Uteroglobin is a small, secreted helical protein, here from a laurasiatherian mammal. The site spans two helical stretches and a short loop, with a hydrophobic patch flanked by charged side chains.

Target sequence: MKPAIAFALVSLALCCSPASAEICSSFLDVVKTLIVGTPSSFETAVDVFSPDADMKVATNGLKKLLDSIPENKKDSIMRLMEKIIKSPQCA

Starting nanobody: DVQLQASGGGSVQAGGSLRLSCVASQNISSDSNLGWYRQVPGSQRERVALIWDGELYYAGSVEGRFTISRDNAKNSIYLQMNNLKPEDSAVYYCRAQIDTEYWGQGTQVTVSS

Modelled complex:
Amino acid sequence: MKPAIAFALVSLALCCSPASAEICSSFLDVVKTLIVGTPSSFETAVDVFSPDADMKVATNGLKKLLDSIPENKKDSIMRLMEKIIKSPQCA
Amino acid sequence: DVQLQASGGGSVQAGGSLRLSCVASQNISSDSNLGWYRQVPGSQRERVALIWDGELYYAGSVEGRFTISRDNAKNSIYLQMNNLKPEDSAVYYCRAQIDTEYWGQGTQVTVSS
């Protein structure tokens, strides 16, 4: 499983906790900007969660790896994420 | 079965503008994800603009020049293209993710220098 998909799946599990729907929405913003956002919009979305310096370095490295993937494969990942978000398992 | 009909393409000189339209045969719900893509023959299709969960995303090459929008009353998706460049020449396809994925048949945009 590609690192971006693994990160997205782990984060979706956290959103299914008894935490508020607002926390789930903020996490979805991180996933969306990781796939289709700019590096700055991704950093802004991550900043909502108050990451420490090591977390920022790690997530920026992940963003660079994601941006090195061909655009057609990122588009396929995005379309899979749309299906996951709308699936009965996540509704 | 949703059908998407793309239109509004044509030939224009560099610096010009075009507005693409994509009409759906059925109601497009507010939670639908909508986009415009383009493809030059021999190249991979690229995403140009996207409405995802109400938020707008653009390819870097078109940011500031293109605007995606929707009109729910007309079941329509638009792409306003300003300050067009020869590298914008492509077949443009609209896409909608509703219950499943739907694609328009494409409309040709040709920008001459």

Numbering is sequential along each chain rather than by an antibody scheme. Every structure and binding outcome here is computed, not measured.

The first trial is p.Asn33His/p.Asp53Pro. The binder's Asn33, in CDR1, hydrogen-bonds to target Glu82, while Asp53, in CDR2, forms a salt bridge with target Lys32. Computed binding goes down, and the variant cannot be placed reliably. Losing either polar contact could be responsible.

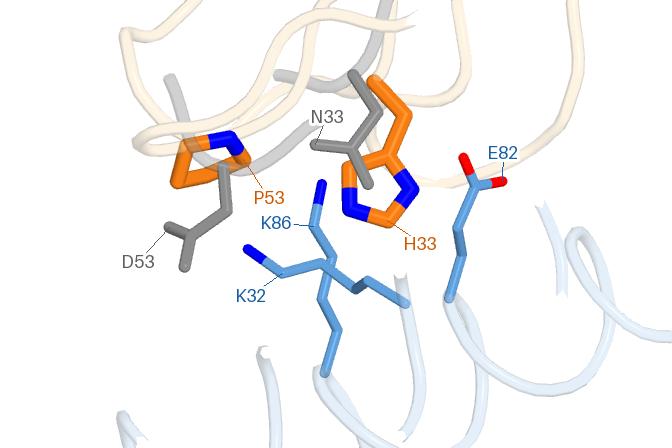
The p.Asn33His/p.Asp53Pro variant laid onto the earlier pose, with old side chains gray, new ones orange and target Lys32, Glu82 and Lys86 blue. The close-ups each come from a single predicted structure, whose polar contacts are dashed; the description keeps to bonds found in a majority of the models.

Next, p.Gln97Ala trims a CDR3 residue that rests against target Glu82. Predicted affinity falls. The binding mode becomes uncertain, perhaps because alanine is too short to keep that contact.

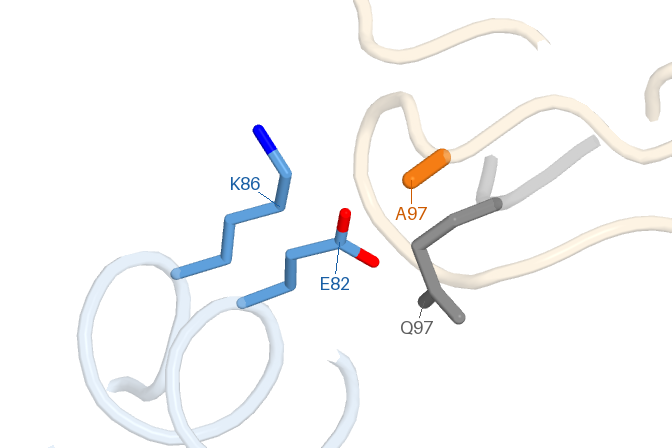
The p.Gln97Ala edit with target Glu82 and Lys86.

In p.Arg95Tyr, the outgoing CDR3 arginine pairs with target Glu82 but also presses against the like-charged Arg79. The edit is predicted to destabilize the complex greatly. No dependable pose emerges; the salt bridge may be worth more than relief from the repulsion.

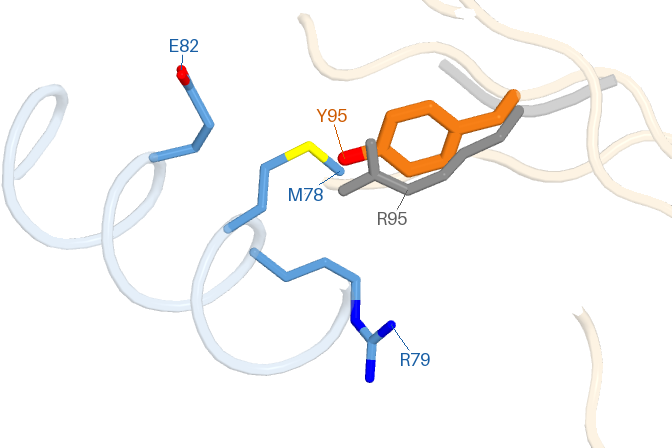
The p.Arg95Tyr edit with target Met78, Arg79 and Glu82.

With p.Trp52Phe we reach the middle of the interface, where this CDR2 tryptophan lies against target Lys32, Val36, Met78, Met81 and Glu82. The edit is predicted to weaken binding. Docking is ambiguous, and the smaller ring probably covers less of the patch.

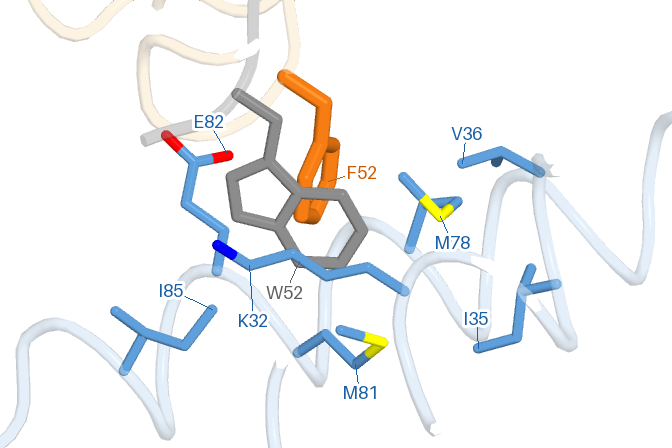
The p.Trp52Phe edit with target residues including Val36, Met78 and Met81.

Then p.Asp31Asn/p.Arg95Ser changes a CDR1 aspartate that only grazes target Lys86, along with the arginine paired with Glu82. The variant is inferior by the score and has no clear placement. As with tyrosine, the missing charge at position 95 is a plausible cause.

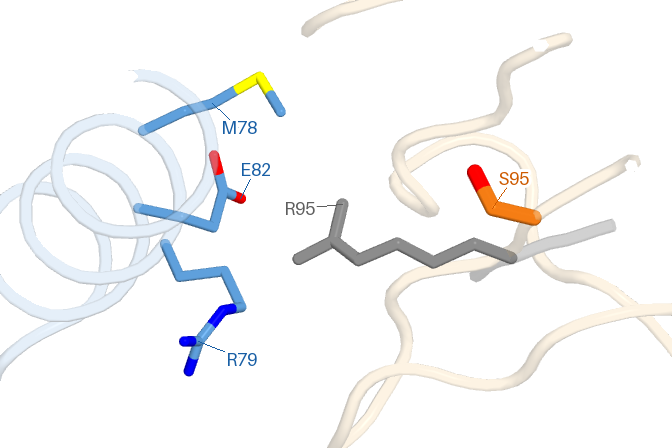
The p.Arg95Ser edit with target Met78, Arg79 and Glu82.

The pair p.Asp31Asn/p.Asn33Arg takes the same peripheral aspartate and the asparagine bonded to target Glu82. Predicted affinity rises, making this the best design so far. Arg33 forms salt bridges with target Asp75 and Glu82 and lies across Met78, while Asn31 still only brushes Lys86. The pose shifts: the binder's framework Tyr37 and Arg47 leave Asp75 and pack against Glu71, and Arg47 hydrogen-bonds to the backbone of Val36. A long cation suits a methionine flanked by acids, so Arg33 is the likelier contributor, though neither edit is tested alone.

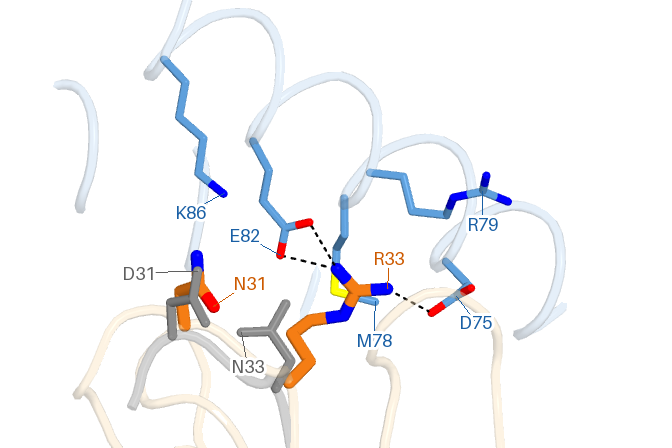
The p.Asp31Asn/p.Asn33Arg edits with target Asp75, Met78, Glu82 and Lys86, the old binder laid onto the new pose.

On that background, p.Arg33Tyr/p.Asp53Tyr replaces the arginine bridging target Asp75 and Glu82 and the aspartate paired with Lys32. Computed binding goes down sharply. Tyr33 keeps only the Met78 contact, and Tyr53 hydrogen-bonds to Glu82 and touches Ile85. Binder Arg95 also returns to the vicinity of target Arg79. The new contacts apparently cannot repay the lost salt bridges.

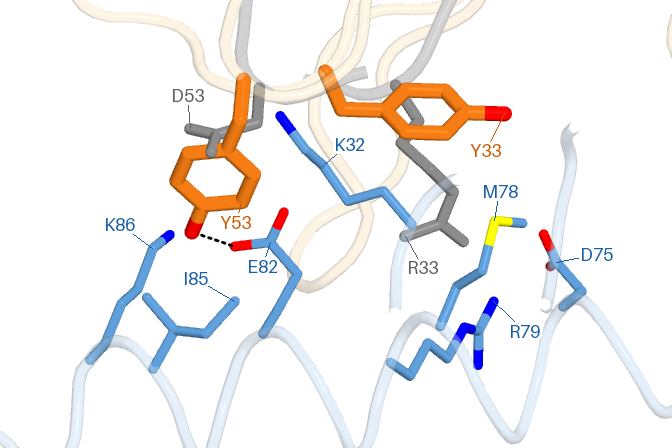
The p.Arg33Tyr/p.Asp53Tyr edits with target residues including Lys32, Asp75, Glu82 and Ile85.

The edit p.Tyr57Gln removes a CDR2 ring lying on target Lys32 and Val36. It is predicted to weaken binding greatly, and the pose is unresolved. Flexible, polar glutamine is probably a poor cover for the valine and the lysine's aliphatic stem.

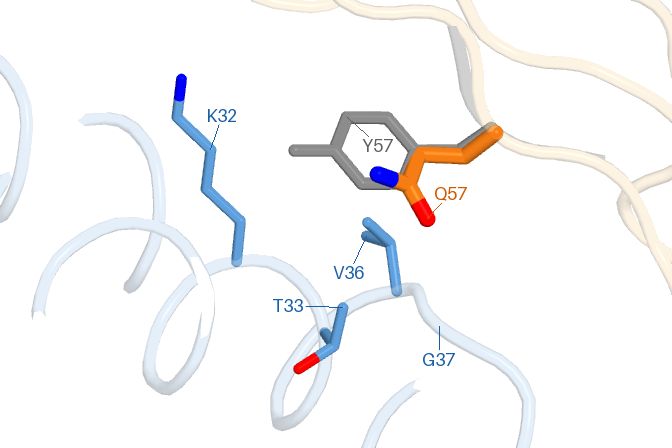
The p.Tyr57Gln edit with target Lys32, Thr33, Val36 and Gly37.

In CDR3, p.Thr100Gly alters a residue with no lasting hold on the target. Predicted affinity is essentially unchanged. Glycine makes no steady contact either, and the threonine stays.

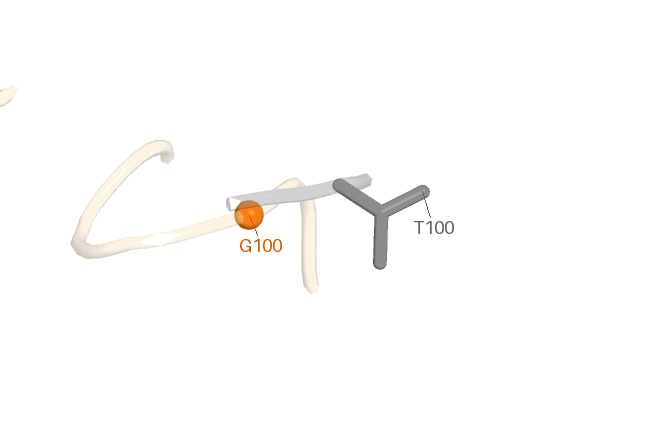
The p.Thr100Gly edit, with no target residue close enough to draw.

Both CDR2 aromatics change in p.Trp52Asn/p.Tyr57His. They share target Lys32 and Val36, and the tryptophan also covers Met78 and Met81 and now hydrogen-bonds to Glu82. The variant is far inferior by the score. Its orientation is uncertain; smaller, more polar residues presumably leave the hydrophobic patch poorly covered.

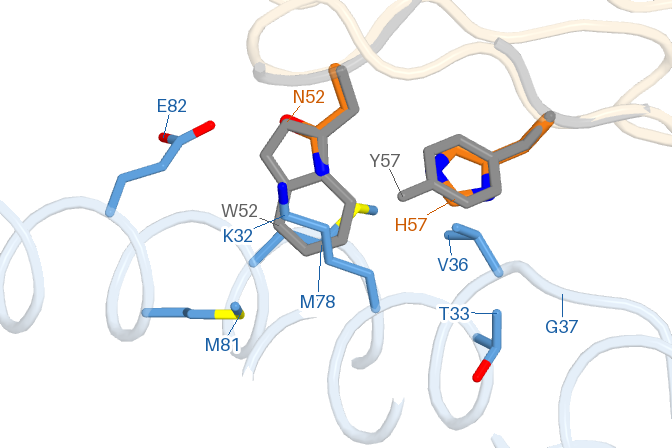
The p.Trp52Asn/p.Tyr57His variant laid onto the earlier pose, with target residues including Lys32, Val36, Met78 and Met81.

Next comes p.Asn31Thr/p.Tyr57Ile, at the asparagine skimming target Lys86 and the tyrosine on Lys32 and Val36. Predicted affinity falls steeply. Thr31 has no steady partner, and Ile57 reaches only Val36. Target Lys32 gains a backbone hydrogen bond with binder Trp52 but loses its salt bridge to Asp53. Hydrophobicity alone may be insufficient at position 57, although the threonine could share the blame.

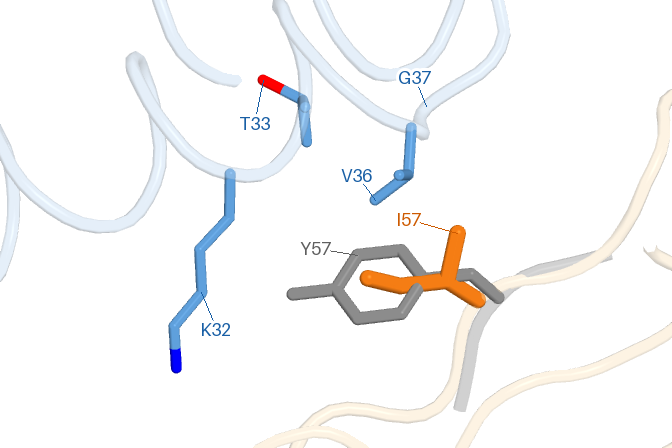
The p.Tyr57Ile edit with target Lys32, Thr33, Val36 and Gly37.

With p.Trp52Gly, the side chain spanning target Val36, Met78 and Met81 is removed altogether. This is predicted to destabilize the complex severely. No convincing arrangement remains, as one might expect from a hole at the center of the interface.

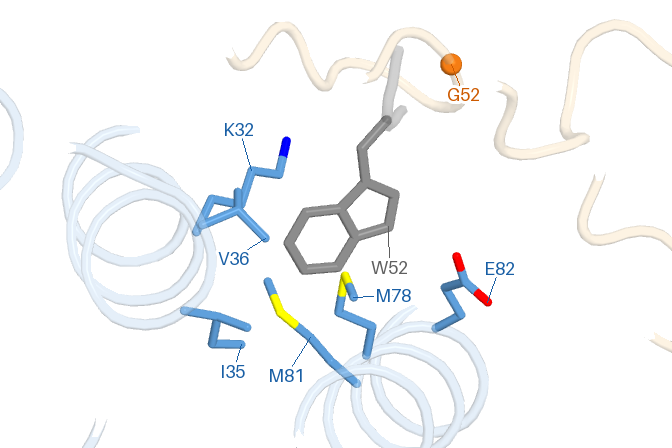
The p.Trp52Gly variant laid onto the earlier pose, with target residues including Val36, Met78 and Met81.

In p.Arg33Asp/p.Arg95Val, both outgoing arginines pair with target Asp75, and Arg33 also with Glu82. Computed binding goes down by a wide margin. The model cannot settle on a pose, probably because the salt bridges vanish and a carboxylate now faces the target's acids.

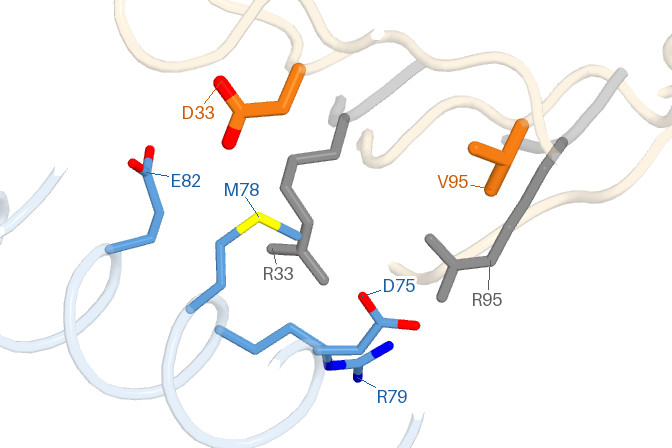
The p.Arg33Asp/p.Arg95Val edits with target Asp75, Met78, Arg79 and Glu82.

The edit p.Ile98Asp concerns a CDR3 residue that has no consistent contact with the target. It is predicted to strengthen binding and is carried forward. Asp98 finds no steady partner either, and binder Arg33 loses its salt bridge to target Asp75, so the contacts do not explain the gain.

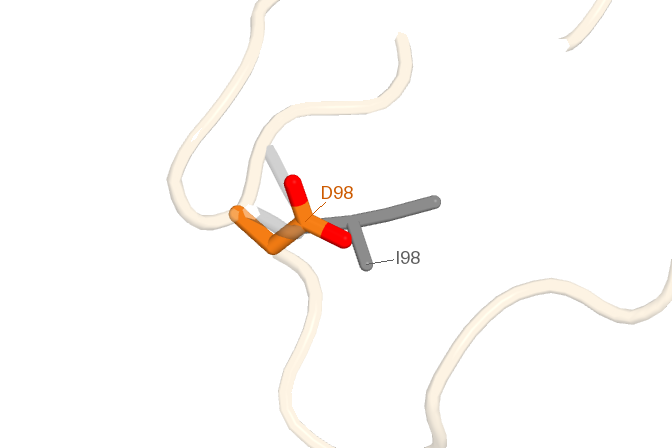
The p.Ile98Asp edit, with no target residue near enough to show.

Back in CDR2, p.Glu55Ser/p.Tyr57Phe changes a glutamate that pairs with target Lys32 but sits near the like-charged Asp29, and the tyrosine on Lys32 and Val36. The pair is predicted to stabilize the complex and gives the best design so far. Ser55 hydrogen-bonds to Lys32, and Phe57 adds Thr33 to the ring's contacts. Elsewhere, binder Ser32 hydrogen-bonds to target Glu82 and Trp52 gains a backbone hydrogen bond with Lys32, while Asp53 leaves Lys32 and lies near Glu82. Less repulsion from Asp29, broader ring packing or both may outweigh the lost salt bridges.

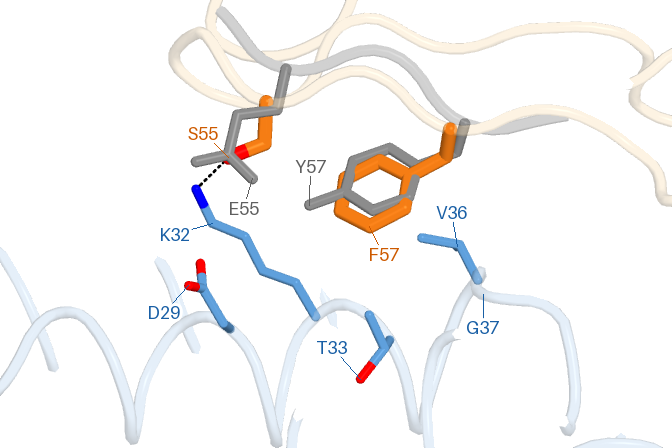
The p.Glu55Ser/p.Tyr57Phe edits with target residues including Asp29, Lys32, Thr33 and Val36.

In p.Trp52His/p.Gln97Arg, the tryptophan being replaced now touches target Ile35 as well as Lys32, Val36, Met78, Met81 and Glu82, whereas the glutamine scarcely reaches Asp75. Predicted affinity falls heavily, and no trustworthy pose is found. Shrinking position 52 again seems the likely cause, though the arginine's effect cannot be separated.

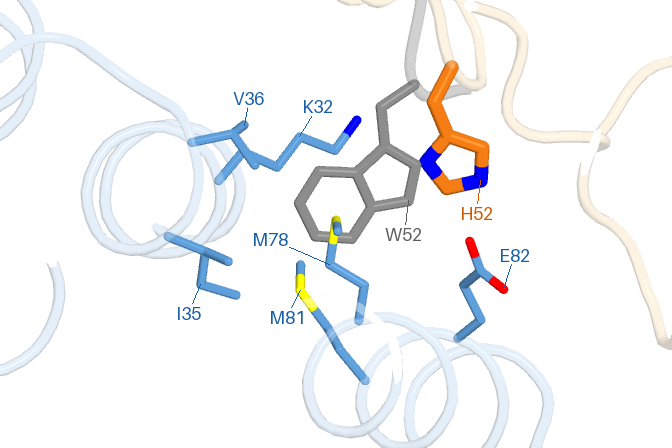
The p.Trp52His edit laid onto the earlier pose, with target residues including Ile35, Val36, Met78 and Met81.

The best design overall carries p.Asp31Asn/p.Asn33Arg/p.Glu55Ser/p.Tyr57Phe/p.Ile98Asp. It is far superior to the start by the score, and its predicted interface is moderately confident.

Final sequence: DVQLQASGGGSVQAGGSLRLSCVASQNISSNSRLGWYRQVPGSQRERVALIWDGSLFYAGSVEGRFTISRDNAKNSIYLQMNNLKPEDSAVYYCRAQDDTEYWGQGTQVTVSS

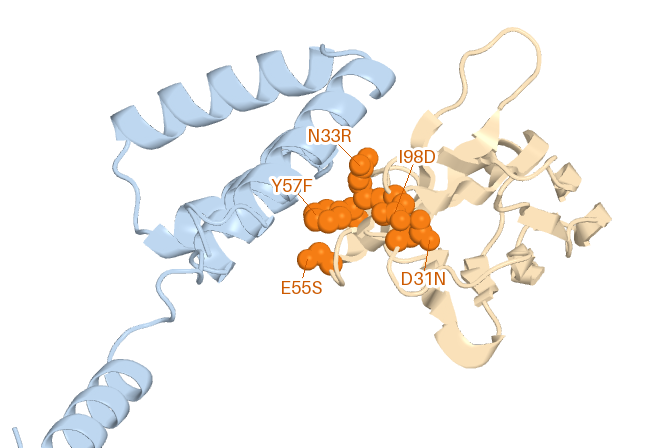
The final complex, with the target pale blue, the binder pale orange and the side chains that differ from the start as orange spheres.

The predictions favor tryptophan at binder position 52, covering target Ile35, Val36, Met78 and Met81 and hydrogen-bonding to Glu82. Beside it they favor a benzene ring at 57, phenylalanine or tyrosine, over Lys32 and Val36. The target's acids are best met by arginines: binder Arg33 pairs with Asp75 and Glu82 in the final model, Arg95 with Asp75, and framework Arg47, never varied, with Glu71. A neutral hydrogen-bonding residue at 55 appears to suit target Lys32, though it is only tried alongside Phe57, and aspartate at 98 is favored for no visible reason. The predictions argue against shrinking position 52, putting polar or branched replacements at 57, and giving up the positive charge at 33 or 95.